# Mutating a nanobody against a Modestobacter STAS domain-containing protein

The target was a STAS domain-containing protein from Modestobacter: MSSGPDPVAGEVVRAEDGAGPLLRFSGRIDREAVRRFRVLVTPADWPDRADLSAVTAIDAAGLQLLVHLSRKPLRRGQRLRLLAVPAALQPALVRAGLSRLLTGDAVAPAGAPADPDRPAPG

The starting nanobody, numbered sequentially along its chain, was: EVQLVESGGRLVRTGGSLRLSCAASGSTSSIYYMGWFRQAPGKEREVVALILRSTGRTWHADFVKGRFTISRDNAKNTVYLQMNSLKPEDTAVYYCAAVLRDSGKRYWGQGTQVTVSS

Backbone model:
């Protein structure tokens, strides 16, 4: 449908959704994607929400970025929220010490299929 | 929505220089960053250089450092890529891109061909 190929380098961008600022991760999150992000977005502007739903691969540099992102809010008693983590990436996050972030929306299964009696959100 | 118009691509000799321009129009206040990508035949599109609209912070790929420089003119909503010491492996279609702050949506120009001959 869309251009489809994964040849575009991975990205971490600051964006907004209805709940405020977040980071959107996409594609292969490697050393180059992380370096671009760190140059372009100062730590003062890092939000505490991250959406990983479009990530196709993440290496050690990407995992270290997630560790760094998780530590900043913790110093203020807050927590990085992961909004969606593909199941294939979850073991890597566990090995990186990020299992505490794999709760709620981060791991919510798509396997709760449409229940026709479930009320539509607002 | 954002429209991007590139210009400046042409044939040059190895060692030559070239300056690309990209003018943005439309909803340009929503732009988070602009930049240049390139794609050679049979290869994946790759990031060349990026610049944040608000701060002017830049990033350049390692394969172009020391040779290419991104810059901007915010009054004209234009970014430039100064390309020096060109090599045959720089031959590609160069695309301007803009990413919007609010949606994260990426817009592309139509591309401009740069060909570096030996």
């Amino acid at each position: 449908m869309s251009s489809g190929p994964d040849p575009v380098a991975g990205e971490v961008v600051r964006a907004e959704d209805g709940a405020g600022p977040l980071l959107r991760f996409s594609g292969r999150i490697d050393r180059e994607a992380v370096r671009r992000f760190r140059v372009l977005v100062t730590p003062a502007d890092w939000p505490d929400r991250a959406d990983l739903s479009a990530v196709t691969a993440i290496d050690a540099a990407g995992l270290q970025l997630l560790v760094h992102l998780s530590r900043k809010p913790l110093r203020r008693g807050q927590r990085l929220r992961l909004l969606a983590v593909p199941a294939a990436l979850q073991p890597a996050l566990v090995r990186a010490g990020l299992s505490r972030l794999l709760t709620g929306d981060a791991v919510a299964p798509a396997g709760a299929p449409a229940d026709p009696d479930r009320p539509a959100p607002g | 929505e954002v429209q991007l118009v590139e210009s400046g691509g042409r044939l040059v000799r190895t060692g030559g220089s070239l300056r690309l321009s990209c003018a943005a129009s439309g909803s340009t206040s929503s732009i988070y960053y602009m930049g240049w990508f390139r794609q050679a035949p049979g290869k994946e599109r790759e990031v060349v250089a990026l610049i944040l609209r608000s701060t002017g912070r830049t990033w350049h790929a390692d394969f172009v450092k020391g040779r290419f420089t991104i810059s901007r003119d915010n009054a004209k909503n234009t970014v430039y890529l100064q390309m020096n010491s060109l090599k045959p492996e720089d031959t590609a279609v160069y695309y301007c891109a803009a990413v919007l702050r609010d949606s994260g949506k990426r817009y592309w120009g139509q591309g401009t061909q740069v060909t570096v001959s030996s």

All structures and binding outcomes here were computational predictions, and none was measured.

## Step 1: L50S + R106H

We began with L50S in the binder's CDR2 and R106H in its CDR3, a pair disfavored by the calculation. The mutations gave up a hydrophobic side chain and a dependable positive charge. Neither the start nor the variant could be placed reliably on the target, so no contacts explained the difference.

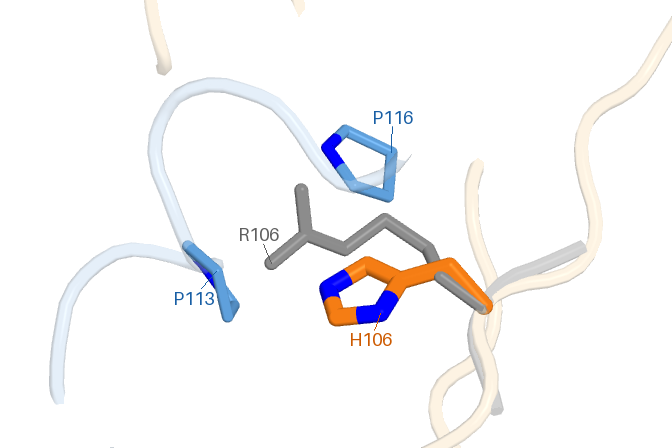
R106H near target Pro113 and Pro116, with the old side chain in gray, the new one in orange and target residues in blue. The close-ups each come from a single predicted structure, whose polar contacts are dashed; a bond that most other predictions lack is treated as absent in the text.

## Step 2: R57K + R106S

With R57K + R106S, predicted affinity fell. Lysine preserved the charge at CDR2 position 57, while serine removed it at 106. Again, there was no trustworthy complex to interpret.

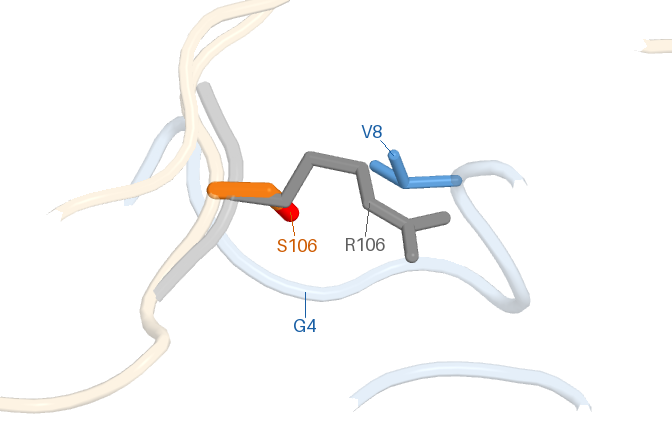
R106S in an overlay, with target Gly4 and Val8.

## Step 3: Y32Q + L50K

Y32Q + L50K came out behind the start in the prediction. An aromatic ring in CDR1 became a flexible amide, and the CDR2 leucine became a charged residue. Where this variant might sit remained uncertain.

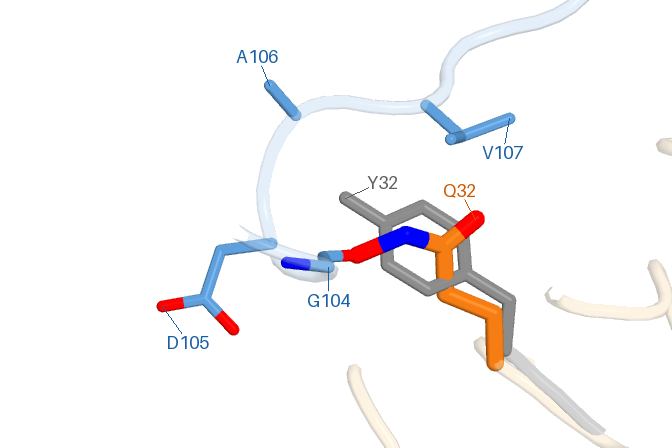
Y32Q in an overlay, with the target stretch from Gly104 to Val107.

## Step 4: Y32D + L50H

At the same two positions came Y32D + L50H, and computed binding went down relative to the start. Supplying an acid and an imidazole ring produced no convincing placement either.

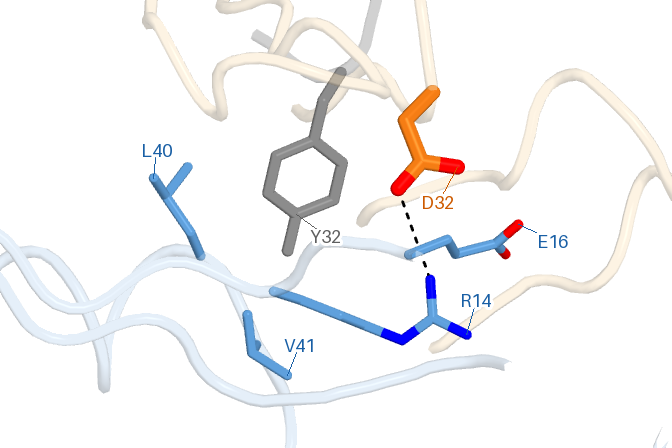
Y32D beside target Arg14, Glu16, Leu40 and Val41.

## Step 5: Y33K + L50W

Y33K + L50W was predicted to be damaging. It exchanged a CDR1 ring for a positive charge and added hydrophobic bulk to CDR2, without settling the binder on any site. The start remained the running best.

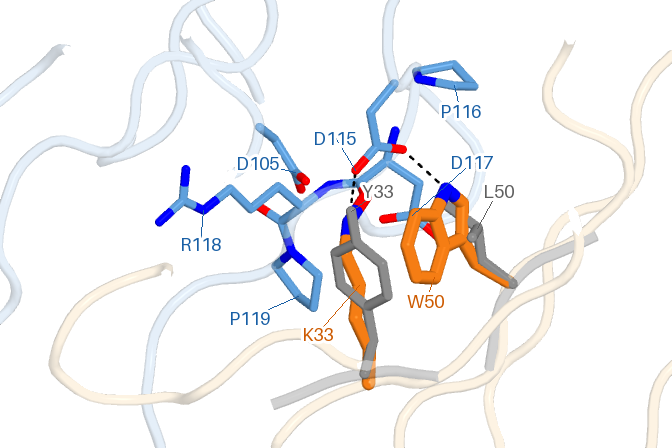
Y33K + L50W in an overlay, with target Asp105 and Asp115 through Pro119.

## Step 6: Y33H + L52I

Y33H + L52I was favored by the calculation and became the running best. Now we had an interface to look at. In CDR2, the binder's Ile52 rested against target Leu40, while its His33 grazed target Glu11 and Val13.

Isoleucine branches closer to the backbone than leucine, and that shape may have suited the hydrophobic contact. The mutations arrived together, though, so neither could take the credit alone.

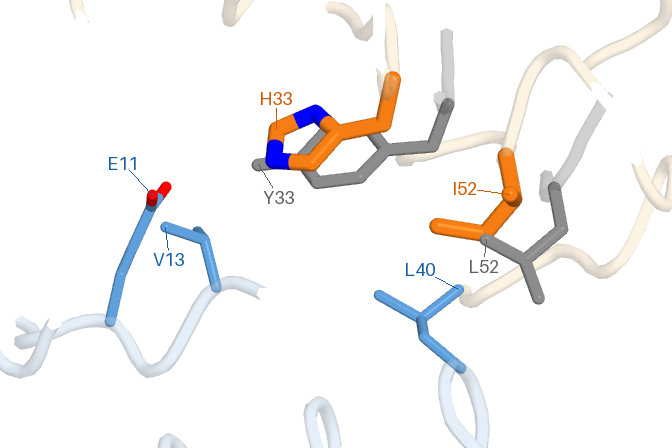
Y33H + L52I with target Glu11, Val13 and Leu40.

## Step 7: Y32F + I52L

Under Y32F + I52L, predicted affinity fell, and neither mutation was kept. The binder's Phe32 lay against target Arg14, as Tyr32 had, and also reached target Val41. Its restored Leu52 still met target Leu40. The contacts therefore offered no clear explanation, although the missing hydroxyl or the altered branching might have mattered.

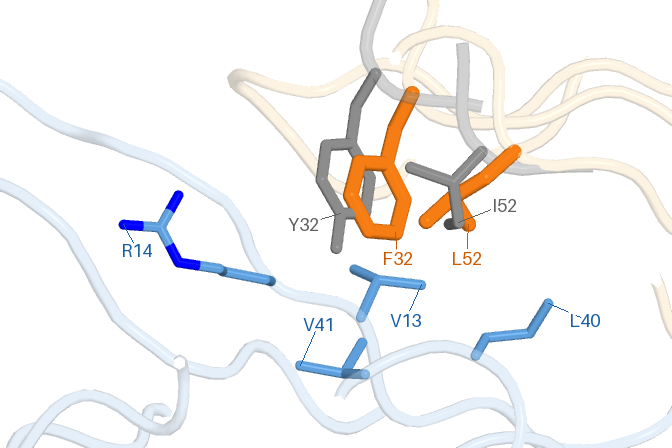
Y32F + I52L with target Val13, Arg14, Leu40 and Val41.

## Step 8: R57K + R106A

R57K + R106A sent computed binding sharply down, leaving no reliable placement. What had those arginines been doing? In the running best, Arg57 hydrogen-bonded to the backbone of target Val39 and leaned on target Thr42, while binder Arg106 formed a salt bridge with target Glu11.

Alanine could not make that bridge, and lysine lacked arginine's flat array of hydrogen-bond donors. Either loss could have unsettled the complex.

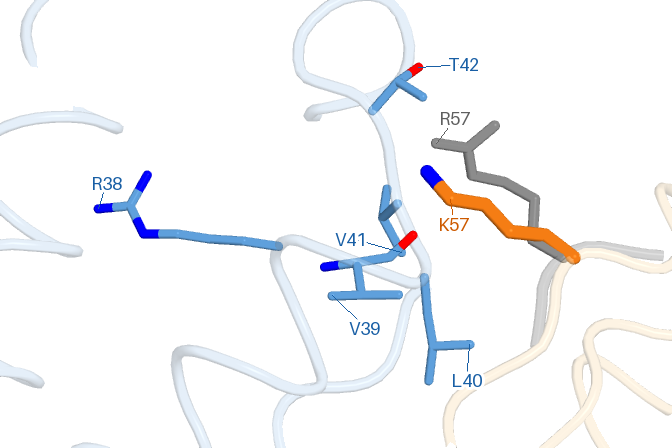
R57K in an overlay, with target Arg38 through Thr42.

## Step 9: V99Y + K105R

Two CDR3 mutations, V99Y + K105R, came out ahead in the prediction, and both were carried forward. The binder's Val99 had lacked a consistent partner, whereas Tyr99 reached target Val13. Position 105 made no lasting contact as either lysine or arginine.

Elsewhere, framework Phe37 gained contact with target Val8, and binder Ser103 lost a backbone hydrogen bond to target Arg24. The larger ring covering a hydrophobic spot was a plausible reason for the gain, though it was not tested alone.

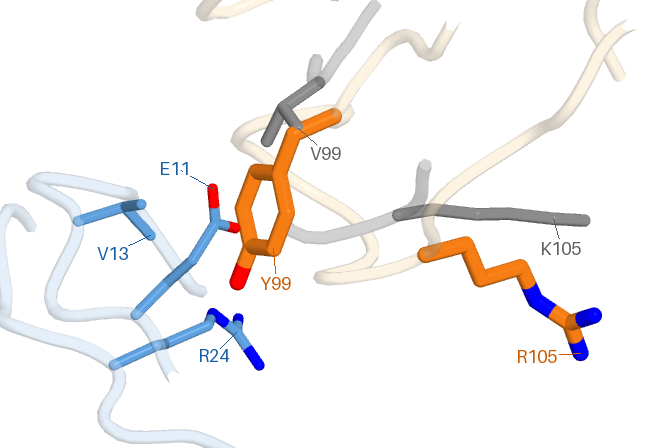
V99Y + K105R with target Glu11, Val13 and Arg24.

## Step 10: W59I + R106M

W59I + R106M was strongly disfavored by the calculation. In the running best, CDR2 Trp59 spread across the target's helical residues Arg36, Val39 and Leu40, and binder Arg106 paired with target Glu11.

The variant sat somewhere else, with Ile59 against target Pro91, Val94 and Arg95, and Met106 just brushing target Ala87 and Gln90. Removing both a broad ring and a charge apparently left too little to hold the earlier site.

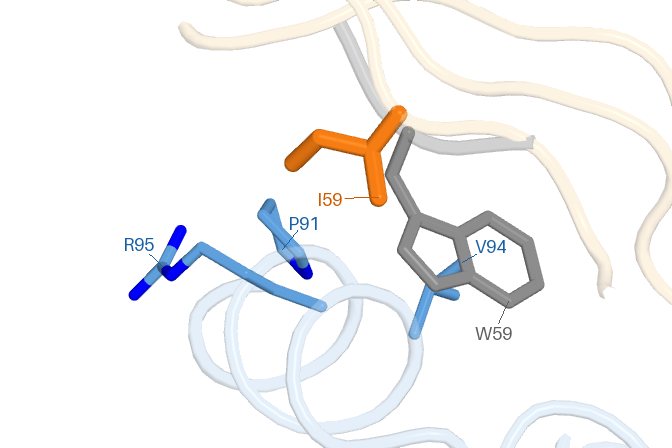
W59I in an overlay, with target Pro91, Val94 and Arg95.

## Step 11: T58N + Y99F

With T58N + Y99F, computed binding went down and the running best stood. In CDR2, Asn58 only skimmed target Val39 and Leu40, just as threonine had. The binder's Phe99 kept the contact with target Val13, but framework Trp108 lost its contact with target Val8. The tyrosine hydroxyl may have helped position the binder, or asparagine may have fitted less well.

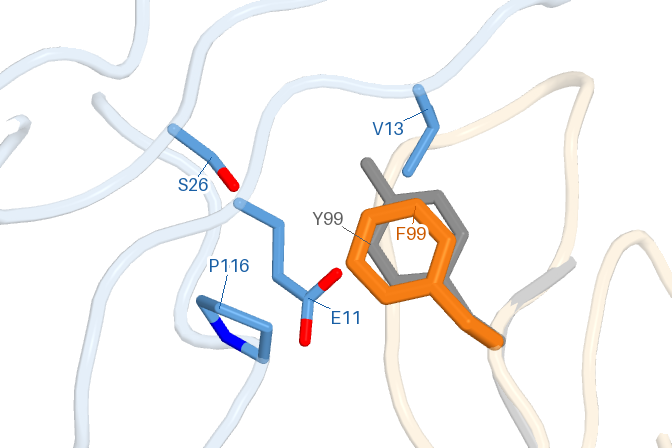
Y99F in an overlay, with target Glu11, Val13, Ser26 and Pro116.

## Step 12: Y32L + T58K

Y32L + T58K was predicted to be tolerated, with essentially no change, and was not adopted. The binder's Tyr32 had lain across target Val13 and Arg14, and leucine met target Ala15 instead. Its Lys58 stayed at the fringe of target Val39 and Leu40. Both binder positions seemed to allow some variety, unless opposing effects had cancelled.

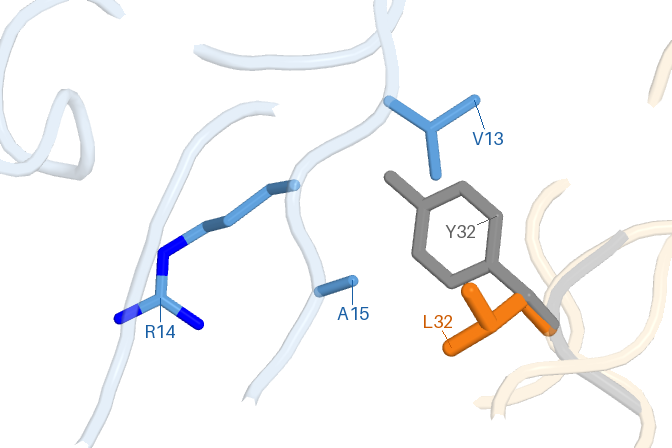
Y32L in an overlay, with target Val13, Arg14 and Ala15.

## Step 13: H33Y + Y99H

After H33Y + Y99H, predicted affinity fell steeply, and the pair was dropped. The binder's Tyr33 kept histidine's hydrogen bond to target Glu11 and added contact with target Val13. Its His99 also touched that valine, but the nanobody as a whole shifted.

These contacts did not account for so large a fall. Perhaps the smaller, more polar ring at 99 made a poorer partner for valine.

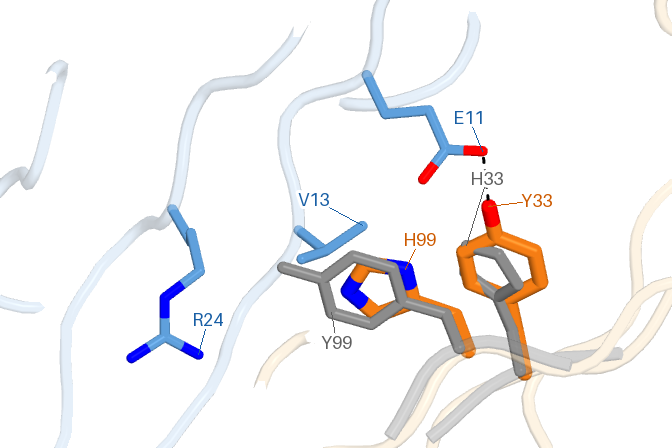
H33Y + Y99H with target Glu11, Val13 and Arg24.

## Step 14: Y32W + W59Q

Y32W + W59Q came out far behind the running best in the prediction, with no dependable binding position. Tryptophan may have been too bulky where binder Tyr32 had met target Val13 and Arg14. Glutamine, meanwhile, offered little to replace the broad face of binder Trp59 over target Arg36, Val39 and Leu40. As in step 10, losing that tryptophan accompanied a large drop, but alongside a second mutation.

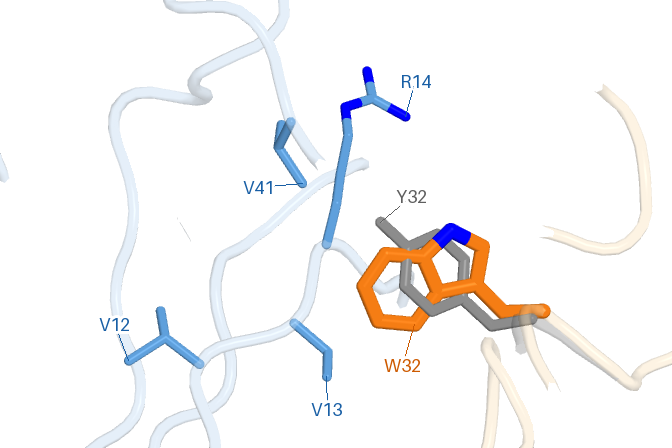
Y32W in an overlay, with target Val12, Val13, Arg14 and Val41.

## Step 15: H33Y + T58A

With H33Y + T58A, predicted affinity rose, giving a new running best. The binder's Tyr33 preserved the hydrogen bond to target Glu11 and also pressed against that residue. Its Ala58, like threonine, made only glancing contact with target Val39 and Leu40.

Further away, binder Leu50 gained contact with target Arg36, and binder Trp108 hydrogen-bonded to target Asp117. The binder's Arg105 also approached target Arg118, a potentially repulsive pairing. We had seen H33Y in step 13 with the opposite outcome, which suggested that its partner mutation mattered greatly.

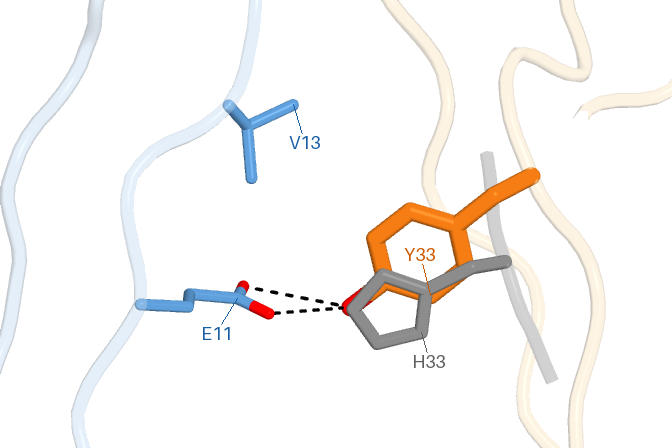
H33Y with target Glu11 and Val13.

## Step 16: L50E + S103W

L50E + S103W was predicted to be damaging and was not kept. The binder's Leu50 had touched target Arg36 and Leu40, and glutamate retained the leucine contact while forming a salt bridge with the arginine. In CDR3, Ser103 had hardly reached target Arg118, whereas Trp103 lay against target Arg14, Ala15 and Val41.

But the binder shifted. Its Tyr32 left target Val13 and Arg14, its Tyr33 lost the hydrogen bond to target Glu11, and both turned to target Leu40. The new contacts apparently did not repay what CDR1 had given up.

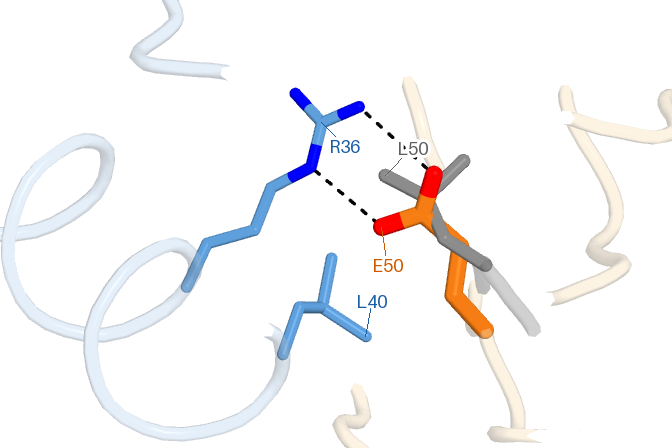
L50E with target Arg36 and Leu40.

## Step 17: Y33V + Y99F

Y33V + Y99F was heavily disfavored by the calculation, and no credible complex emerged. Valine could not reproduce the hydrogen bond from binder Tyr33 to target Glu11. Phenylalanine removed the hydroxyl from binder Tyr99, which had rested on target Val13 and Pro116. Because Phe99 had held its valine contact in step 11, Y33V seemed the likelier cause of the collapse.

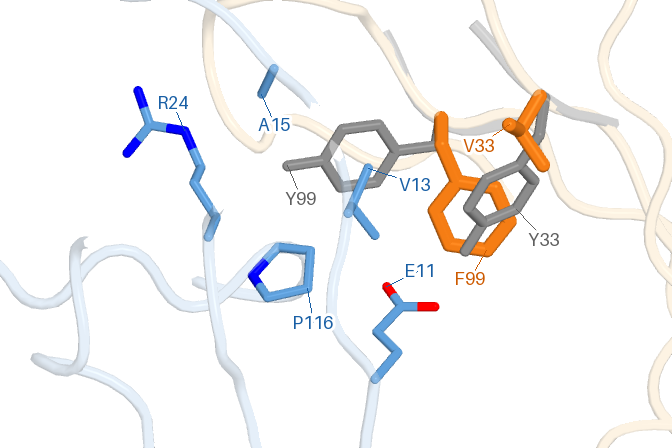
Y33V + Y99F in an overlay, with target Glu11, Val13, Ala15, Arg24 and Pro116.

## The overall best: L52I + T58A + V99Y + K105R

The design from step 15 finished far ahead of the start in the prediction, with a confidently modelled interface and the original tyrosine back at position 33.

Its sequence was: EVQLVESGGRLVRTGGSLRLSCAASGSTSSIYYMGWFRQAPGKEREVVALIIRSTGRAWHADFVKGRFTISRDNAKNTVYLQMNSLKPEDTAVYYCAAYLRDSGRRYWGQGTQVTVSS

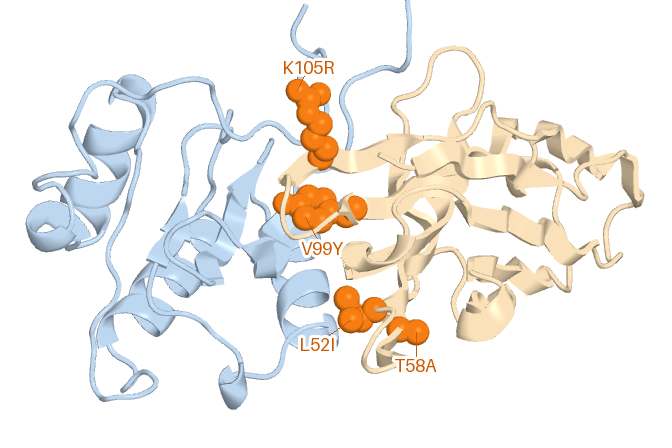
The whole final complex, with the target in pale blue, the binder in pale orange and side chains that differ from the start as orange spheres.

So what did this target want? Along its helix, the predictions favored hydrophobic cover, with binder Leu50, Ile52 and the broad Trp59 gathered around target Leu40. Beside them, binder Arg57 donated a hydrogen bond to the backbone of target Val39.

Along the target's strand, they favored aromatic rings and partners for an acid. The binder's Tyr32 and Tyr99 covered target Val13, while its Tyr33 and positively charged Arg106 engaged target Glu11. That arginine also bridged to target Asp117, in a loop further held by binder Arg105 and Trp108. Framework Phe37, Gln39 and Arg45 met target Val8, Asp6 and Pro5, respectively.

Binder position 58 stayed peripheral, and position 32 showed some latitude. The changes to avoid, with the caution that all were tested in pairs, were losing the large ring at 59, the charge at 106, the hydrogen-bonding ring at 33 or the tyrosine at 99. Nor did the predictions favor a new salt bridge and extra bulk when CDR1 lost its hold on the strand in exchange.